# An antibody against a Flavobacteriales nucleotidyltransferase domain protein

A lone tryptophan marks this site on the target, a nucleotidyltransferase domain-containing protein from Flavobacteriales. It sits on a helix that mixes hydrophobic and charged side chains. All structures and binding outcomes described here were computed, not measured.

Target sequence: MLKNLIAKDREGFKHLCETHEVASLHAFGSSVAGDFNESSDVDLIVDFKAKDPLRFGELMLALWDKLEGFFGRKVDLLTLRSVKNPVMLSEIDRTKLLVYDGSQAQVLV

Starting antibody Fv: VH: EVQLQQSGAEVVRSGASVKLSCTASGFRVAKQFLHWVKQRPEKGLEWIGWIVLFVYKDYVPKFQGKATMTADTSSNTAYLQLSSLTSEDTAVYYCNAQRKRPNDYTDYWGQGTLVTVSA VL: DIVMTQSQKFMSTSVGDRVSITCKASQNIGDKLAWYQQKPGQSPKLMIYSASTRYTGVPDRFTGSGSGTDFTLTISNMQSEDLADYFCQQSHKSPLTFGAGTKLELK

A model of the two together, with the target as the first chain:
Amino acid sequence: MLKNLIAKDREGFKHLCETHEVASLHAFGSSVAGDFNESSDVDLIVDFKAKDPLRFGELMLALWDKLEGFFGRKVDLLTLRSVKNPVMLSEIDRTKLLVYDGSQAQVLV
Amino acid sequence: EVQLQQSGAEVVRSGASVKLSCTASGFRVAKQFLHWVKQRPEKGLEWIGWIVLFVYKDYVPKFQGKATMTADTSSNTAYLQLSSLTSEDTAVYYCNAQRKRPNDYTDYWGQGTLVTVSA
Amino acid sequence: DIVMTQSQKFMSTSVGDRVSITCKASQNIGDKLAWYQQKPGQSPKLMIYSASTRYTGVPDRFTGSGSGTDFTLTISNMQSEDLADYFCQQSHKSPLTFGAGTKLELK
């Protein structure tokens, strides 16, 4: 379960999100499904507090590297604006789970 | 080795469109800041916009509707399409790839592509 | 948009001279300034980033200084291979903007 990976170092995960100005982080798809296992990729949707597109892109790339380090596996890190596939959008809407809330600096799983 | 290889010079008629390419070797175009820059001899360097694949793209307002940036990860190639060409579009166009990491800053430029717009 | 101003379009210099090229930003950009060198027929080459950090392979005779709005590129002991156009660029805020450039010419 994805929550178990976060629970191994909850304070490290919180710190990682804080230092990258994360506004929200959601898991979706197989990452929240009951069949998540050791070979599963981690699927995440991010938004940042930064409004400047250049800063947003810098934070995205830096966070992506750090999340792959934290989870020890491939992370598919997306933004909602980047998702164009309607099947993927439906999957995200059906399954998304907030895991970090930047307004309260709070890990939610 | 690491390089960005741009497509060859183009001579195109006014009103037409052109699509320029920029292919990376030695690194992936994903997870890079990809920039496009226009240069005319008397106007210096003008930033067109940037793209981070599957994340975001942003254009200078004067290039919105003129320029379209895309990329294809399977061919490791970035593209710039210029539409409704006029003589103002005659320039050298550069692609640039940047990655900023702690203790690791990279800045790669393509060789440039000359676009000449004829009447 | 942040306007980058290089007040000197041309500078005449000689081998061995100390040359200072200035760049002024229309608003505070902190240290988010780069200096590029460009020779005829070549793509731009990054010389200095973050106002004062030399890029890999750049000789130590190139020194960047300044912060906020006023920035300087200094070339000590000018060499003939340093004759080029020099551009400042800010990366503080989108859209990225360039100075108009300063061309170093031999006396």

Residues are numbered sequentially along each chain, not by an antibody scheme. Antibody residues are labelled heavy or light, and all others belong to the target.

In the starting model, heavy Lys31 lay against that tryptophan, Trp64, and paired with Glu68. Heavy Phe33 covered the middle of the helix, while CDR-H2 reached Pro53, Phe56, Met60 and Arg81. Each step mutated the running best, initially this design.

## 1. Heavy phenylalanine 33 to tyrosine

This CDR-H1 mutation was predicted to weaken binding. The phenylalanine had rested on the target's Leu54, Gly57, Glu58 and Leu61, whereas tyrosine gave no reliable pose. This largely nonpolar patch may have offered neither room nor a partner for a hydroxyl.

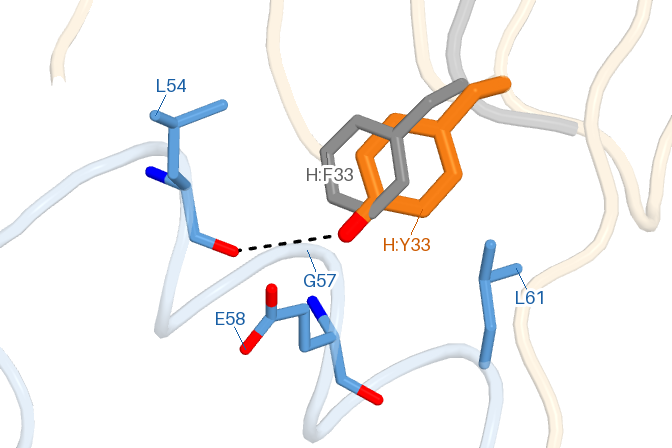
Heavy Phe33 to tyrosine, with the old side chain gray, the new one orange, and target Leu54, Gly57, Glu58 and Leu61 blue. These views use one predicted model apiece and draw its polar contacts as dashes; the discussion ignores those that don't recur across predictions.

## 2. Heavy lysine 31 to tryptophan

With tryptophan at this CDR-H1 position, predicted affinity decreased. Lysine had offered a hydrocarbon stem to Trp64 and a positive tip to Glu68. The mutant could not be placed with confidence, but a neutral ring cannot supply that salt bridge.

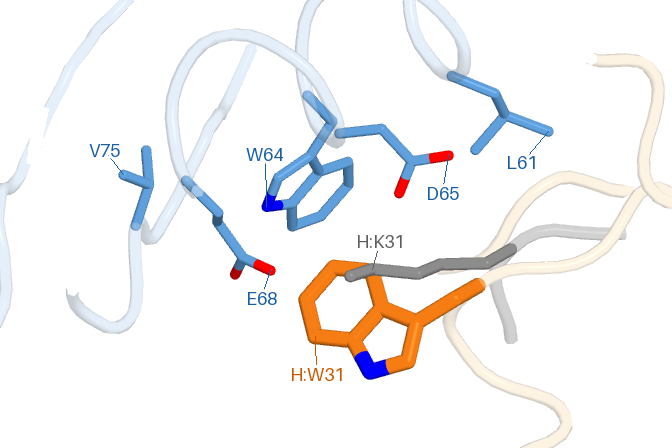
Heavy Lys31 to tryptophan, near target Leu61, Trp64, Asp65 and Glu68.

## 3. Heavy phenylalanine 33 to glutamate

Glutamate came out behind in the prediction, and its pose was uncertain. A carboxylate in place of the ring would probably be poorly solvated between Leu54 and Leu61, and repelled by Glu58.

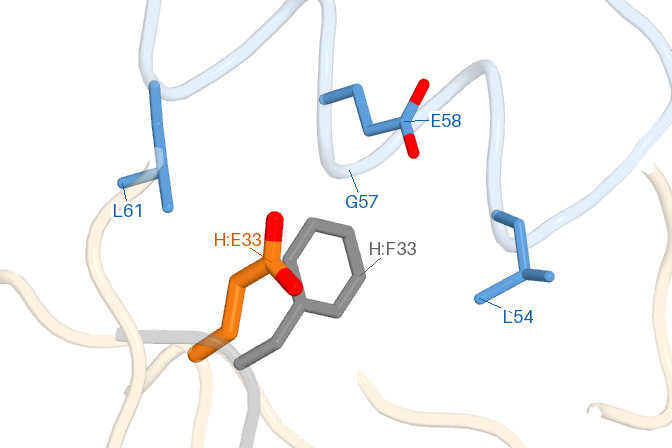
Heavy Phe33 to glutamate, beside target Leu54, Gly57, Glu58 and Leu61.

## 4. Heavy lysine 31 to leucine

The leucine variant was predicted to bind more weakly, again without a dependable pose. Leucine might suit Trp64 but cannot pair with Glu68. Together with step 2, this suggested that the position benefits from a positive charge.

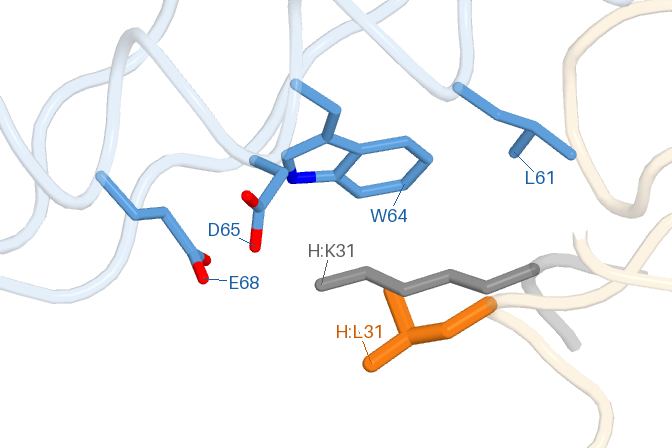
Heavy Lys31 to leucine, near target Leu61, Trp64, Asp65 and Glu68.

## 5. Heavy arginine 99 to tyrosine

Predicted affinity was essentially unchanged by this CDR-H3 mutation. Arginine had formed a salt bridge with Asp65. Tyrosine instead leaned on Leu61 and Asp65, hydrogen bonding to the backbone of the former and to the aspartate. The exchange was apparently even, and arginine stayed.

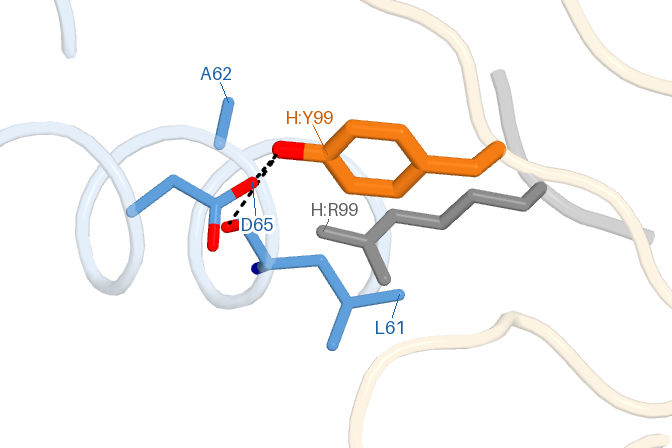
Heavy Arg99 to tyrosine, with target Leu61, Ala62 and Asp65.

## 6. Heavy proline 102 to aspartate

Aspartate at this CDR-H3 position was predicted to boost binding. Proline had made no lasting contact, whereas the carboxylate formed a salt bridge with Lys66. Heavy Phe54 also gained a contact with Leu78. The new charge pair was the likeliest reason for the gain, and this design became the running best.

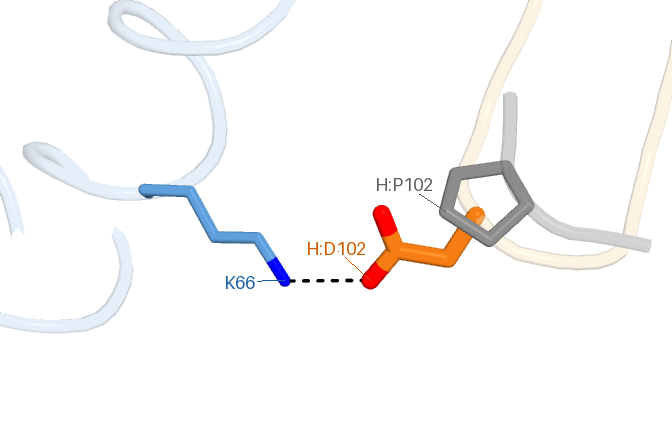
Heavy Pro102 to aspartate, with target Lys66.

## 7. Heavy phenylalanine 33 to leucine

Predicted affinity decreased sharply with leucine, and no trustworthy pose emerged. Hydrophobicity alone seemed insufficient. Gly57 has no side chain and leaves a shallow hollow on the helix, which a flat ring may cover better than a branched chain.

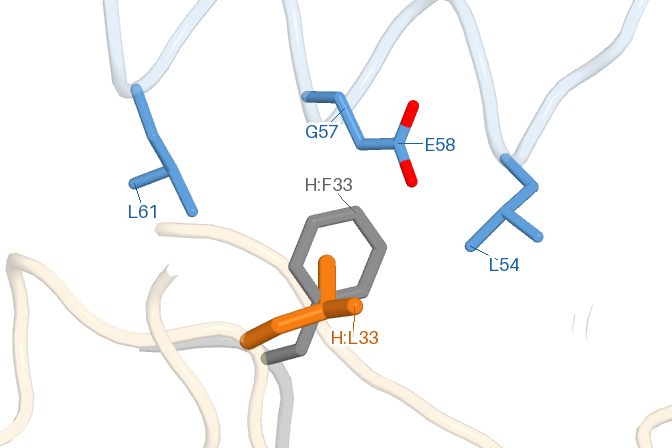
Heavy Phe33 to leucine, beside target Leu54, Gly57, Glu58 and Leu61.

## 8. Heavy lysine 31 to arginine

The arginine variant was predicted to bind more tightly. In the running best, lysine touched Trp64 and paired with both Asp65 and Glu68. Arginine preserved these interactions and also reached Leu61, although heavy Phe54 left Leu78. Its broad guanidinium group probably added contact surface while keeping the charge that tryptophan and leucine lacked. The mutation was carried forward.

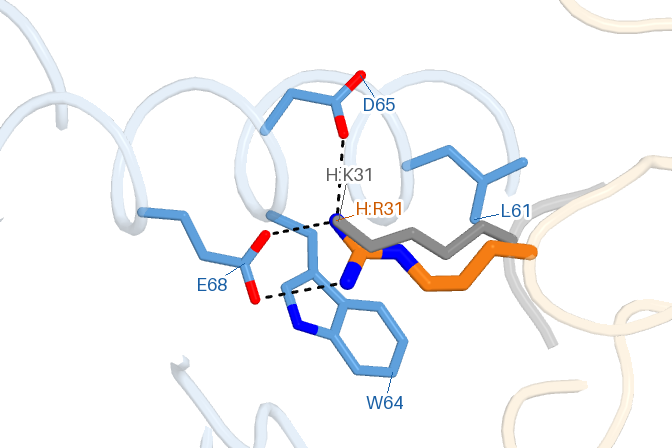
Heavy Lys31 to arginine, with target Leu61, Trp64, Asp65 and Glu68.

## 9. Heavy alanine 30 to arginine

This CDR-H1 variant came out level in the prediction. Alanine had no persistent contact, while arginine lay against Trp64 and formed a salt bridge with Asp76. Neighbouring heavy Arg31 lost Leu61, however, which may have cancelled the benefit. Alanine was retained.

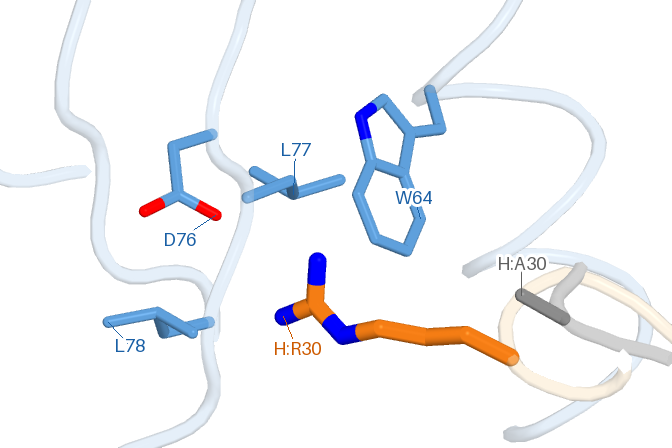
Heavy Ala30 to arginine, near target Trp64, Asp76, Leu77 and Leu78.

## 10. Heavy tryptophan 50 to glutamine

Glutamine here in CDR-H2 was predicted to diminish binding. The indole had covered Pro53 and Leu54, but the smaller, polar amide only grazed Leu54. Heavy Tyr56 also shifted, leaving Phe56 and Arg81 for Gly57 and a hydrogen bond to the Pro53 backbone. Lost nonpolar cover plausibly explained the decline.

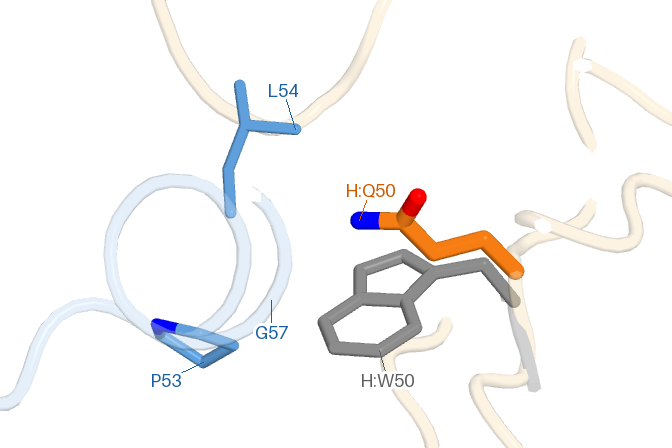
Heavy Trp50 to glutamine, with target Pro53, Leu54 and Gly57.

## 11. Heavy valine 55 to arginine

This CDR-H2 variant came out far behind in the prediction. Valine had nestled against Met60. Arginine lay instead along Arg81 and Ser82, hydrogen bonding to the Arg81 backbone and bringing its charge close to Lys84.

The surrounding interface rearranged. Heavy Leu53 met Met60 and Trp64, heavy Arg31 lost Leu61, and heavy Tyr56 left Pro53 and traded its hydrogen bond to Arg81 for one to Thr79. Charge repulsion and disturbed packing probably both contributed to the loss.

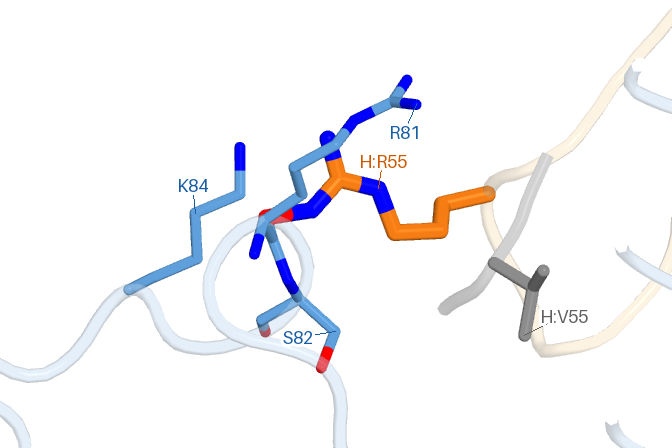
Heavy Val55 to arginine, with the old binder laid onto the new pose near target Arg81, Ser82 and Lys84.

## 12. Heavy phenylalanine 33 to tryptophan

Tryptophan was predicted to bind more weakly than phenylalanine. Both touched Leu54, Gly57, Glu58 and Leu61, so the contacts did not explain the difference. With larger, smaller and more polar replacements all behind, a close fit to the phenyl ring seemed likely.

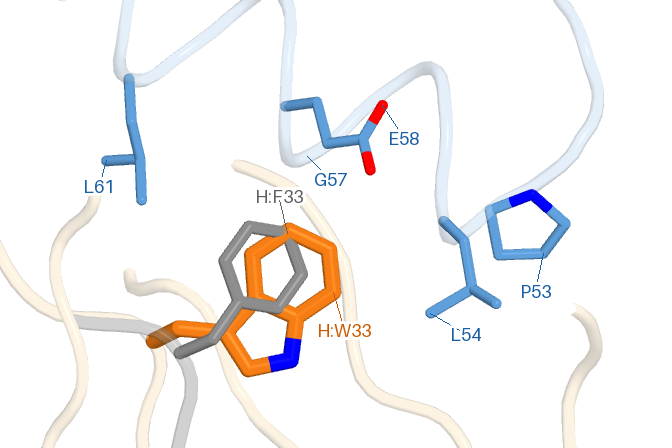
Heavy Phe33 to tryptophan, with target Pro53, Leu54, Gly57, Glu58 and Leu61.

## 13. Light serine 91 to tryptophan

Predicted affinity held about steady after this CDR-L3 mutation. Serine had only brushed Leu54 and Glu58, and tryptophan found no consistent contact. The extra bulk apparently went unused, and serine remained.

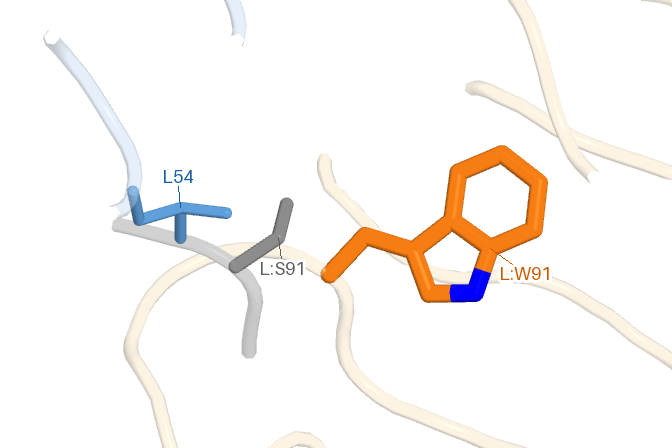
Light Ser91 to tryptophan, near target Leu54.

## 14. Light lysine 93 to aspartate

Reversing this CDR-L3 charge was predicted to diminish binding. Both side chains merely skimmed Leu54, although heavy Arg31 lost Leu61 in the mutant. Repulsion from nearby Asp52 was possible, but the direct contacts offered no clear explanation.

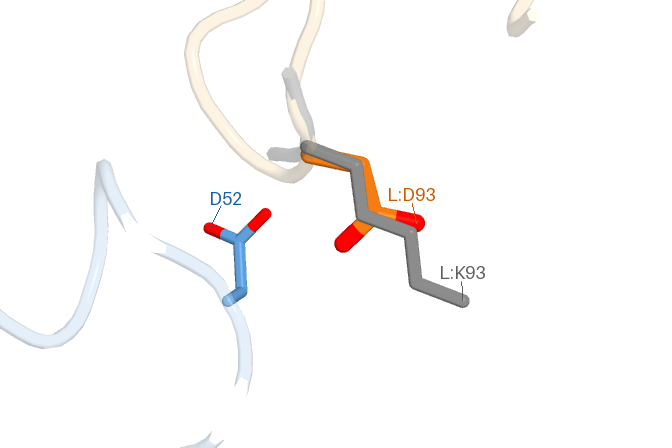
Light Lys93 to aspartate, near target Asp52.

## 15. Heavy aspartate 58 to valine

Predicted affinity decreased with valine at this CDR-H2 position. It sat more fully against Pro53 than aspartate had, and heavy Leu53 reached Met60. However, heavy Val55 lost Met60, heavy Arg31 lost Leu61, and heavy Tyr56 lost its hydrogen bond to Arg81. These shifts may have outweighed the local gain.

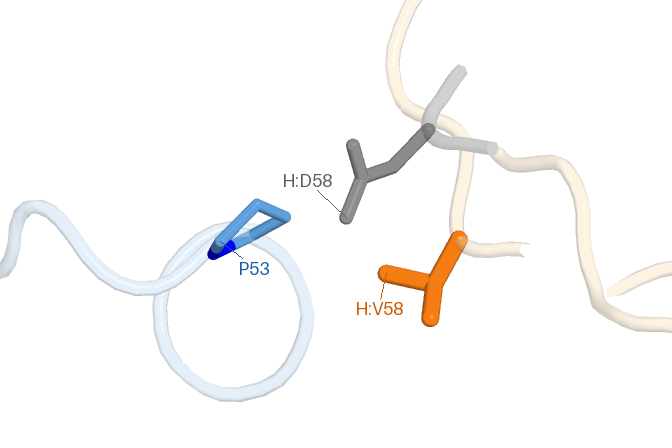
Heavy Asp58 to valine, with target Pro53.

## 16. Light leucine 96 to valine

The shorter CDR-L3 side chain came out behind in the prediction. Valine made firmer contact with Leu54 than leucine had, but the heavy Arg31 contact with Leu61 and the heavy Tyr56 hydrogen bond to Arg81 disappeared. Since this position typically adjoins the heavy chain, the mutation may have altered how the paired domains met the target.

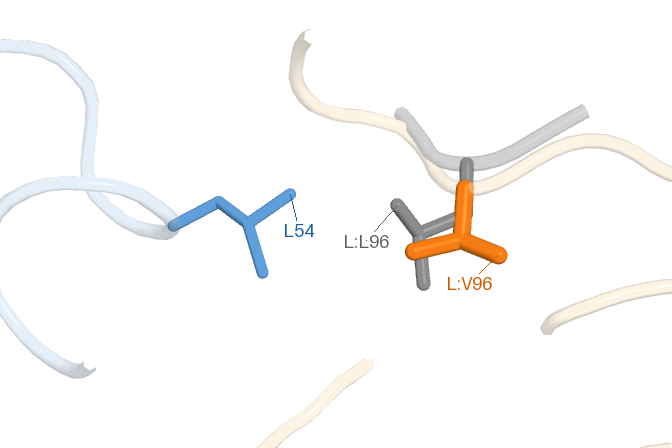
Light Leu96 to valine, with target Leu54.

## 17. Heavy tyrosine 56 to valine

Predicted affinity increased with this CDR-H2 mutation. Tyrosine had touched Pro53, Phe56 and Arg81, and hydrogen bonded to the arginine. Valine kept only Pro53, so the contacts did not account for the gain, though a compact side chain may have eased crowding. This design became the running best.

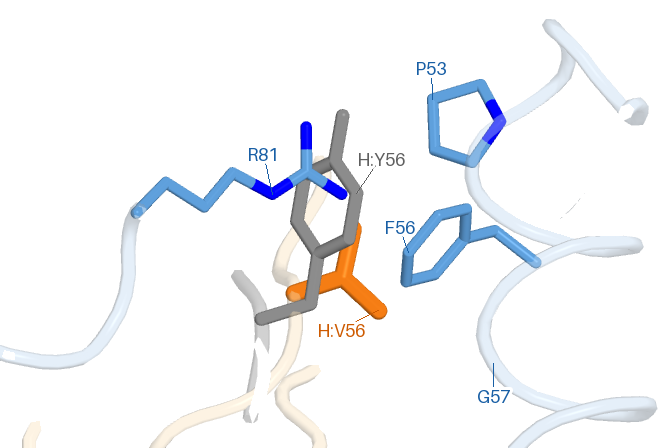
Heavy Tyr56 to valine, with target Pro53, Phe56, Gly57 and Arg81.

## The resulting design

The best design overall carried three heavy-chain mutations: lysine 31 to arginine, tyrosine 56 to valine and proline 102 to aspartate. It was predicted to bind far more tightly than the starting antibody, with moderate confidence in the modelled interface.

Final sequence: VH: EVQLQQSGAEVVRSGASVKLSCTASGFRVARQFLHWVKQRPEKGLEWIGWIVLFVVKDYVPKFQGKATMTADTSSNTAYLQLSSLTSEDTAVYYCNAQRKRDNDYTDYWGQGTLVTVSA VL: DIVMTQSQKFMSTSVGDRVSITCKASQNIGDKLAWYQQKPGQSPKLMIYSASTRYTGVPDRFTGSGSGTDFTLTISNMQSEDLADYFCQQSHKSPLTFGAGTKLELK

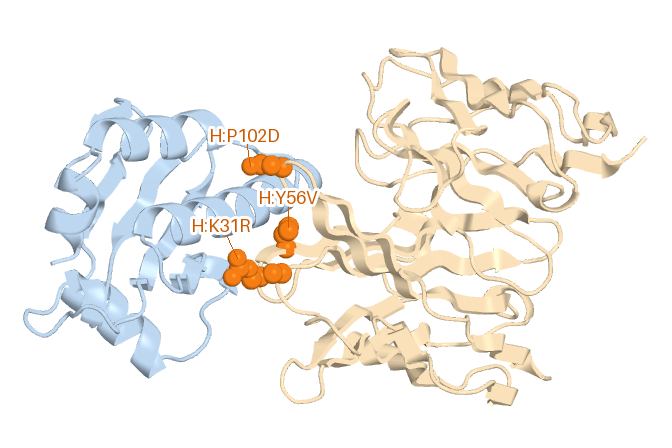
The final complex, with the target pale blue, the binder pale orange and the side chains that differ from the start as orange spheres.

## What the target asks of a binder

The predictions favored a hydrophobic centre. Phenylalanine at heavy 33 covered the helix from Leu54 to Leu61, and tryptophan at heavy 50 covered Pro53 and Leu54. Valines at heavy 52, 55 and 56 met Leu61, Phe56 with Met60, and Pro53 respectively, while heavy Phe54 made a backbone hydrogen bond with Ser82.

Around this centre, the predictions favored complementary charges: arginine at heavy 31 for Trp64, Asp65 and Glu68, and aspartate at heavy 102 for Lys66. At heavy 99, arginine and tyrosine served Asp65 about equally.

The predictions argued against replacing heavy Phe33, putting a neutral hydrophobic residue at heavy 31, making heavy 50 smaller and polar, or placing a positive charge at heavy 55 near Lys84. They also favored leaving heavy Asp58, light Lys93 and light Leu96 in place, since a closer local contact did not by itself raise predicted affinity.